Designing a minibinder against a CNP1-like protein

A binder for this site has to satisfy two kinds of chemistry at once. The target, a CNP1-like family protein from Tepidimonas ignava, presents aromatic and aliphatic side chains on its strands, bordered by loops rich in serine, histidine and charged residues. Covering the greasy parts takes nearby polar groups away from water too, and those groups then need new partners.

The target sequence is: MQRLRRTLNVALLAAGLLSTPAVHAQWLTDPNRDWREAEAPPPPGWRAERLVPFVPSVHSELRFGVDADSVTLGPDGVIRYVIVAHSASGAVNAWYEGLRCATGQVKTYAHWNPGPPGQWQPHPNPTWRNLGGEFASRPAVALARGGFCDGATPNGRPADMVRALRQHRTLDR

The starting binder, a helical protein of 66 residues, is: MKKKLTKKELEKIEDAFLLGPAEAQKIAKKYNLTEEDAEQVYKVLFGGLSDEEKRALRAALDSKKQ

All the structures and binding effects here come from calculation, not experiment. Each mutant carries one swap and is compared with the baseline, the best design up to that point.

We begin with D37E. Asp37, in the binder's third helix, has no lasting contact with the target. The predicted outcome for binding is a large improvement, and this mutant becomes the baseline. Glu37 makes no steady contact either, so the interface does not explain the gain. Glutamate generally suits a helix better than aspartate, and it may help the binder hold its shape.

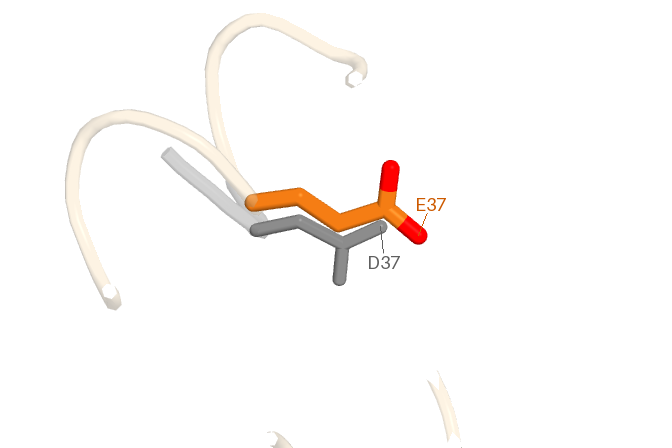
The D37E swap, with the old side chain gray and the new one orange; target residues, blue in close-ups, are too distant to be drawn here. In every panel, a dashed line is a polar contact in that particular model; the text follows the consensus of the predictions, so the two can differ.

The swap D15Y lies in the first helix, where Asp15 hydrogen bonds to target Ser60, rests against Leu62 and forms a salt bridge with Arg138. The mutant is expected to fall far short of the baseline in binding. Tyr15 touches all three residues and Phe64 as well, but both polar bonds are gone, and binder Arg58 no longer presses against target Glu134. A bulky ring seems a poor substitute for a carboxylate at this polar rim.

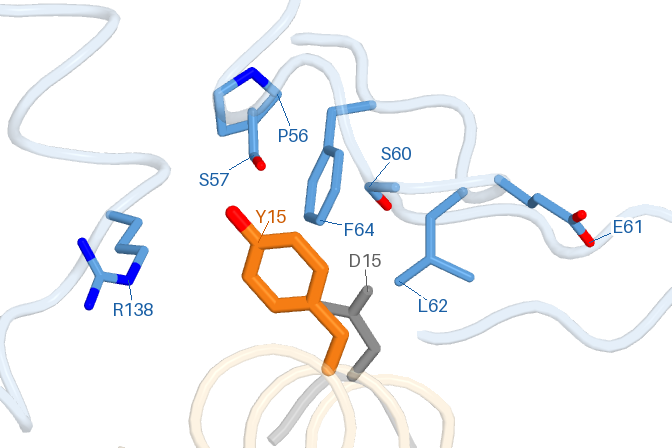
The D15Y swap, with target Ser60, Leu62, Phe64 and Arg138 among the residues drawn.

In the fourth helix, binder Lys54 lies against target Phe135. With K54Y, the mutant is likely on par with the baseline as a binder. Tyr54 meets the same ring, and the backbones of binder Phe46 and Gly47 gain hydrogen bonds to target Thr108 and Thr127. Apparently a lysine's hydrocarbon stem serves as well here as an aromatic ring, and Lys54 stays.

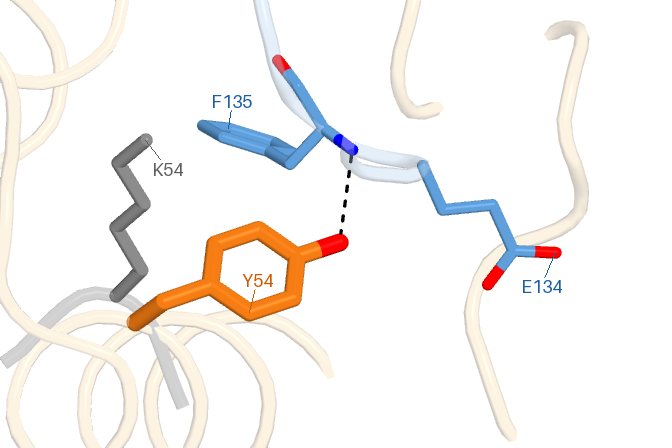
The K54Y swap beside target Glu134 and Phe135.

Gln40, in the binder's third helix, has no regular partner on the target. If Q40G is made, the binder is predicted to bind better, and we carry the swap forward. Gly40 has no partner either, although the Phe46 backbone gains its hydrogen bond to target Thr108. That bond also appears with K54Y, to no advantage, so the contacts leave the gain unexplained. Glycine usually destabilizes helices, which makes this a poor result to generalize from.

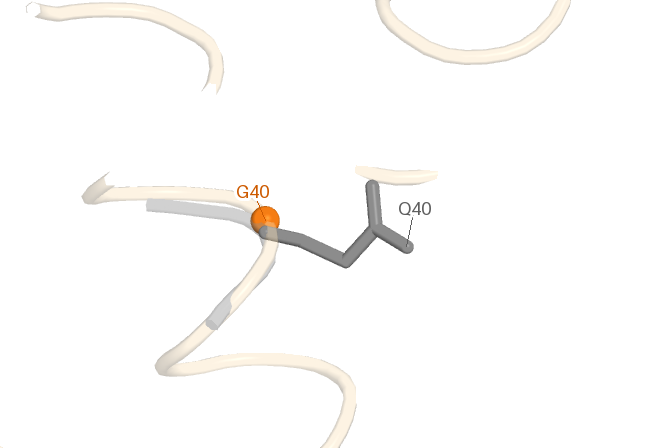
The Q40G swap, with no target residue near enough to draw.

L57F replaces another fourth-helix residue that touches target Phe135. Modelled engagement of the target wanes, so Leu57 is retained. Phe57 still meets the ring, and binder Gly48 and Asp51 gain hydrogen bonds to target Thr127 and Asn130. However, the Phe46 bond to Thr108 disappears, as does the contact of binder Lys7 with target His59. Perhaps the larger, stiffer side chain shifts how the whole binder sits.

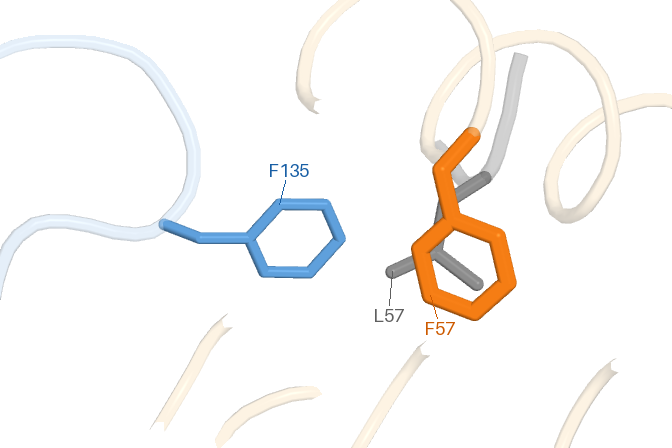
The L57F swap next to target Phe135.

Glu14, in the first helix, forms a salt bridge with target Arg138. If the binder takes on E14I, its engagement will likely be severely impaired. Ile14 touches target Phe135 instead, while binder Glu11 loses its hydrogen bond to Ser57 and its close fit against Arg138. New contacts from binder Asp15 and Leu18 do not appear to compensate. We infer that this position needs to answer the arginine's charge, and we keep Glu14.

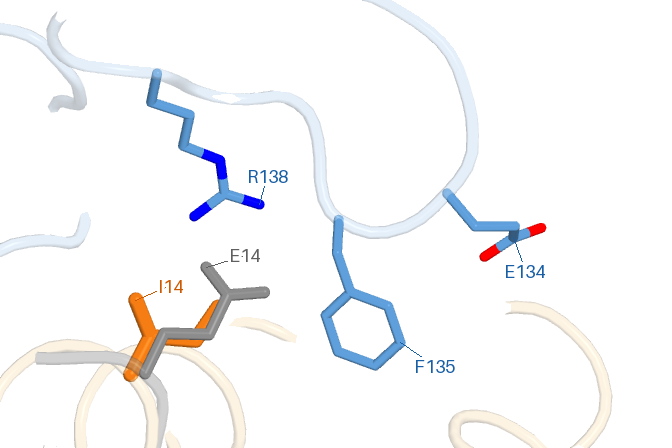
The E14I swap with target Glu134, Phe135 and Arg138.

D15E returns to Asp15, the partner of target Ser60, Leu62 and Arg138. The computed outcome for binding is essentially no change, so the aspartate remains. Glu15 gives up the salt bridge but keeps the Ser60 hydrogen bond and the Leu62 contact, reaches Phe64, and bonds to the backbone of Glu61 and Leu62. Set beside tyrosine, this suggests that position 15 needs a well-paired carboxylate, though its partner need not be Arg138.

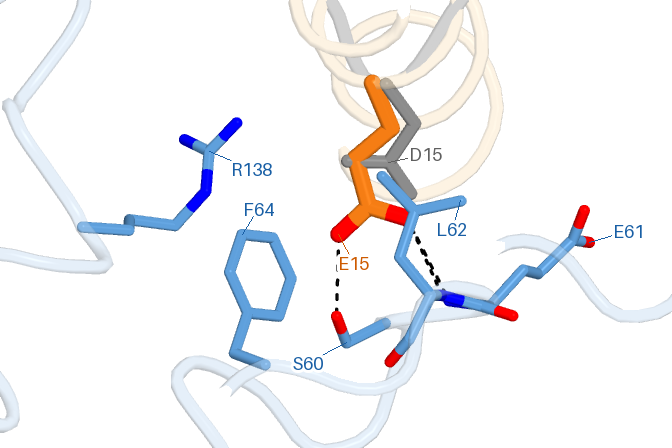
The D15E swap among target Ser60, Glu61, Leu62, Phe64 and Arg138.

Near the start of the first helix, binder Lys8 leans on target His59. Given K8Y, the mutant is expected to fall short of the baseline in binding, and it is set aside. Tyr8 still touches His59, and binder Gly48 gains a backbone bond to target Thr127. But Lys7 loses its hold on the histidine, and Glu11 loses a salt bridge to target Arg138. The cost plausibly comes from disturbing these neighbors.

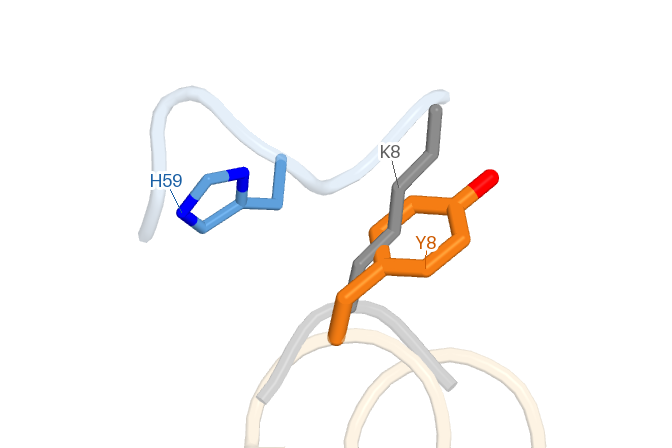
The K8Y swap beside target His59.

Gly47, at the end of the binder's third helix, hydrogen bonds through its backbone to target Thr127. The G47D mutant is likely a better binder than the baseline and takes its place. Asp47 preserves the backbone bond and adds a hydrogen bond to target His123, although binder Lys8 and Glu11 slip away from His59. The gain probably comes from offering the histidine a polar partner where there was no side chain.

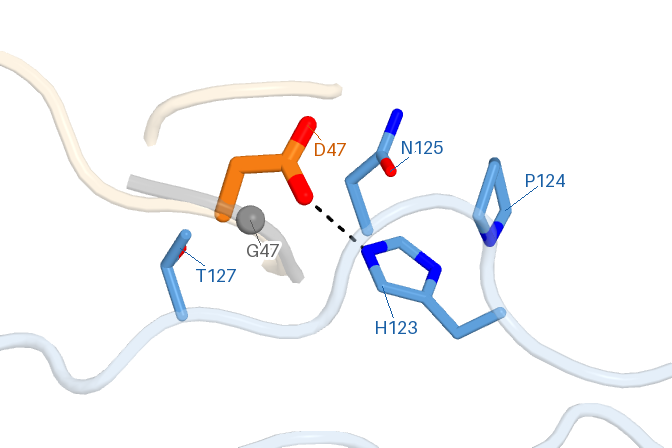
The G47D swap with target His123, Pro124, Asn125 and Thr127.

Binder Leu19, in the first helix, nestles among target Leu62, Ala85, Ser87 and Ala91. If L19M is made, the binder is predicted to bind about equally well, so leucine stays. Met19 trades Ser87 for His86, Val92 and Asn93, while binder Glu23 loses touch with Ala91. This patch seems to accept either nonpolar shape, and touching more residues brings no evident reward.

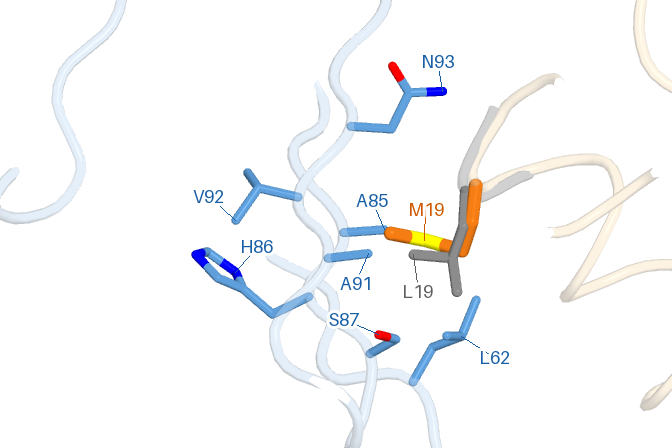
The L19M swap with target Leu62, Ala85, His86, Ser87, Ala91, Val92 and Asn93.

K7T shortens binder Lys7, which rests on target His59. Predicted engagement persists about unchanged, and the swap is not adopted. Thr7 reaches the same histidine, suggesting that neither length nor positive charge matters much here.

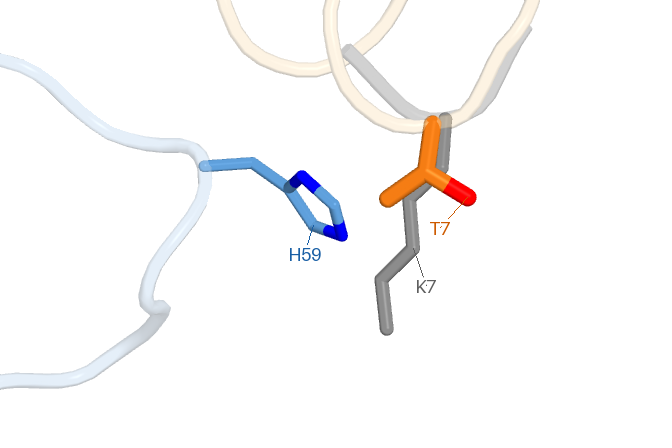
The K7T swap beside target His59.

Leu61, in the binder's fourth helix, also sits against target Phe135. If the binder takes on L61M, its engagement will likely be impaired, and we keep the leucine. Met61 makes no steady target contact, and the only addition is binder Glu11 touching His59. Methionine passes at position 19, but here its flexible chain may fail to stay against the ring as branched leucine does.

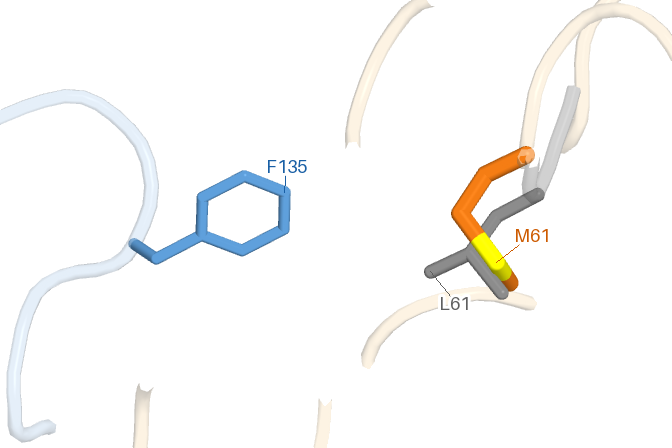
The L61M swap near target Phe135.

E39K reverses a charge in the third helix. Glu39 contacts target Arg3 and Leu4's end of the chain only in the starting design, where it touches Leu4, and it has no steady partner in the baseline. The predicted outcome for binding is no real change, so Glu39 remains. Lys39 also finds no partner, which probably explains why either charge will do.

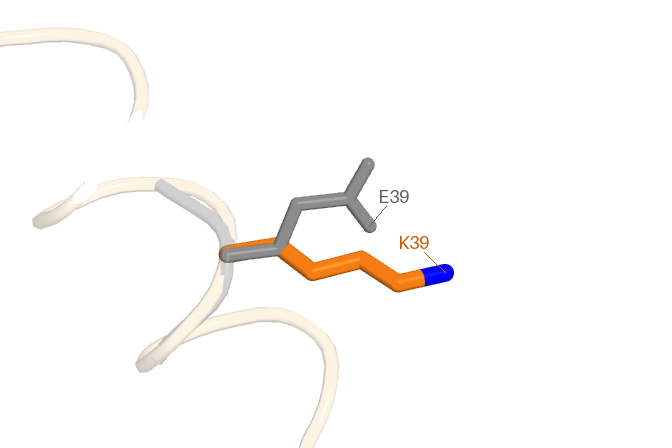
The E39K swap, with no target residue close enough to be shown.

Binder Tyr42, in the same helix, hydrogen bonds to target His111 and lies against His123. Given Y42K, the mutant is expected to roughly equal the baseline in binding, and it is not carried forward. Lys42 holds neither histidine, while binder Asp47 settles against His123. That may offset the loss, or the tyrosine may contribute less than its contacts suggest.

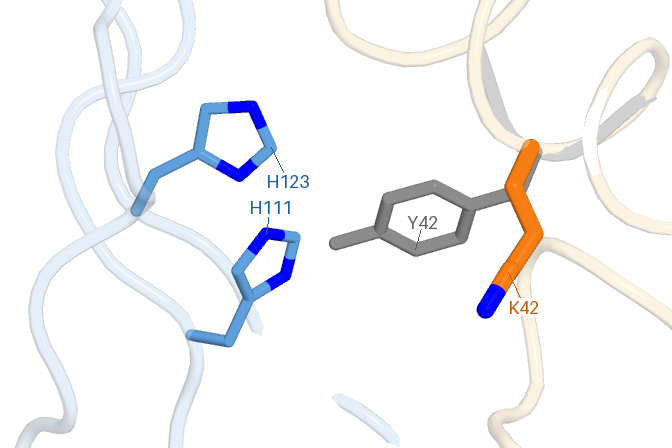
The Y42K swap with target His111 and His123.

D47E lengthens binder Asp47, which bonds to target His123 and, through its backbone, to Thr127. The mutant is likely on par with the baseline as a binder, so Asp47 stays. Glu47 keeps both bonds and adds one to target Asn125, but the binder's Phe46 backbone loses its bond to His123. What the two acids share, a hydrogen bond to the histidine, is probably what counts.

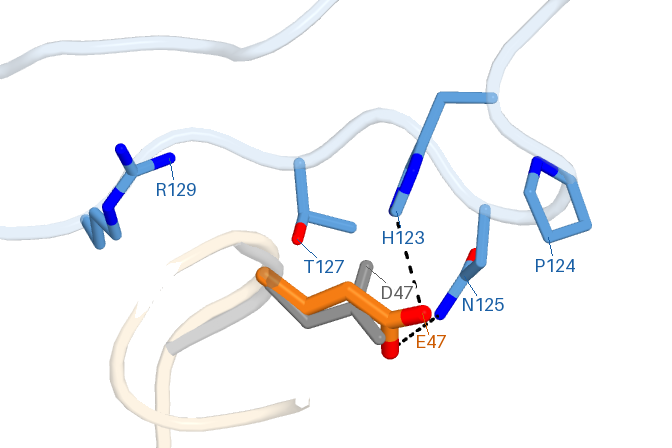
The D47E swap with target His123, Pro124, Asn125, Thr127 and Arg129.

L19N revisits binder Leu19 and its patch of target Leu62, Ala85, Ser87 and Ala91. If this swap is made, the binder is predicted to bind far worse, and leucine is retained. The mutant cannot be placed reliably on the target, so we cannot assign new contacts. Asparagine is close to leucine in size but polar. Since methionine is tolerated, the likely problem is burying an amide against a largely nonpolar surface.

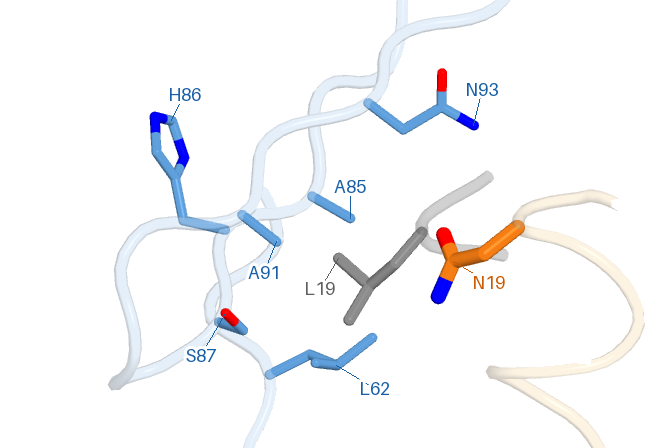
The L19N mutant laid onto the baseline's pose, with target Leu62, Ala85, His86, Ser87, Ala91 and Asn93.

K7E puts an acid in place of binder Lys7, the neighbor of target His59. Computed engagement persists at about the same level, and the baseline stands. Glu7 only grazes the histidine, while binder Lys8 and Glu11 come into contact with it. With positive, neutral and negative side chains all tolerated, position 7 appears to be peripheral.

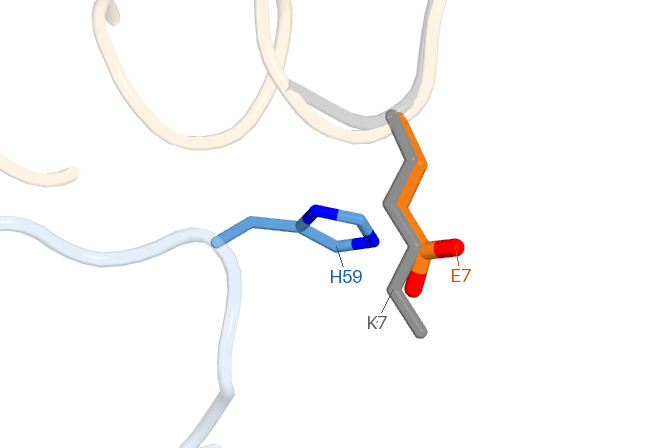
The K7E swap near target His59.

Binder Leu18, in the first helix, lies against target Phe64 and Trp95 and hydrogen bonds through its backbone to Asn93. If the binder takes on L18S, its engagement will likely be impaired, so Leu18 stays. Ser18 keeps the same partners, but a small polar side chain presumably covers the two rings less well. Contacts also shift elsewhere, with binder Leu10 leaving target Phe135 and Leu49 arriving there.

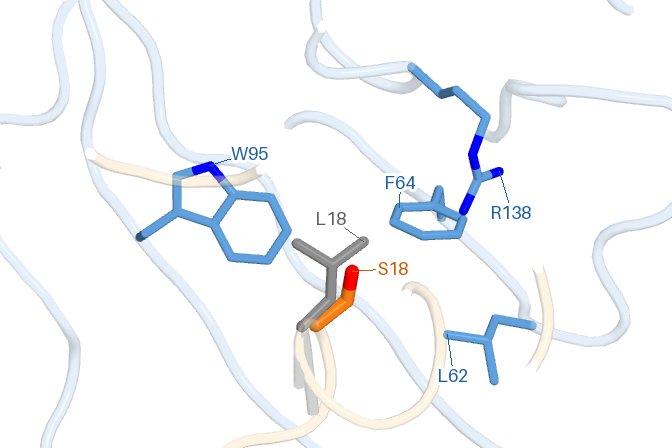
The L18S swap with target Leu62, Phe64, Trp95 and Arg138.

The best design overall carries D37E, Q40G and G47D. It is predicted to bind far better than the starting design, and its interface is modelled with confidence. Of the three new residues, only Asp47 steadily touches the target.

Its sequence is: MKKKLTKKELEKIEDAFLLGPAEAQKIAKKYNLTEEEAEGVYKVLFDGLSDEEKRALRAALDSKKQ

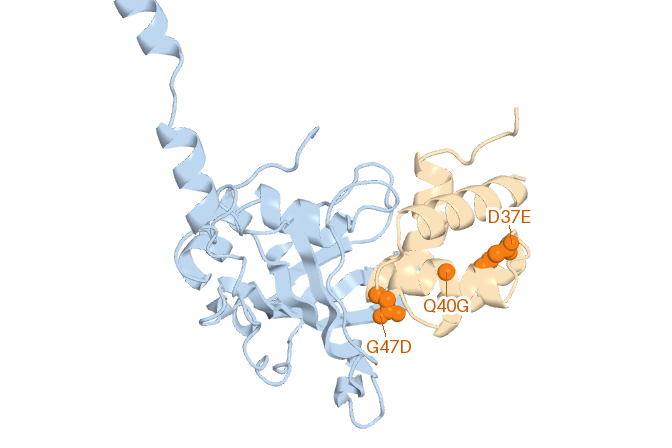
The whole final complex, with the target pale blue, the binder pale orange and the side chains that differ from the start shown as orange spheres.

For this target, the predictions favor nonpolar side chains over the strands: leucine at binder position 18 against target Phe64 and Trp95, and leucine or methionine at 19 against Leu62, Ala85 and Ala91. Around target Phe135, they favor leucines at binder positions 57 and 61. Binder Phe46 also contacts Trp95 and makes several backbone hydrogen bonds, though no swap tests its importance.

At the polar rim, they favor acids: glutamate at binder position 14 for target Arg138, and aspartate or glutamate at 15 for the Ser60 loop and at 47 for His123. Away from the interface, they favor Glu37 and Gly40, for reasons the contacts do not reveal. Binder positions 7, 39, 42 and 54 tolerate the swaps tried. The choices to avoid are polar side chains at 18 and 19, loss of the acid at 14 or 15, an aromatic ring at 8 or 57, and methionine at 61.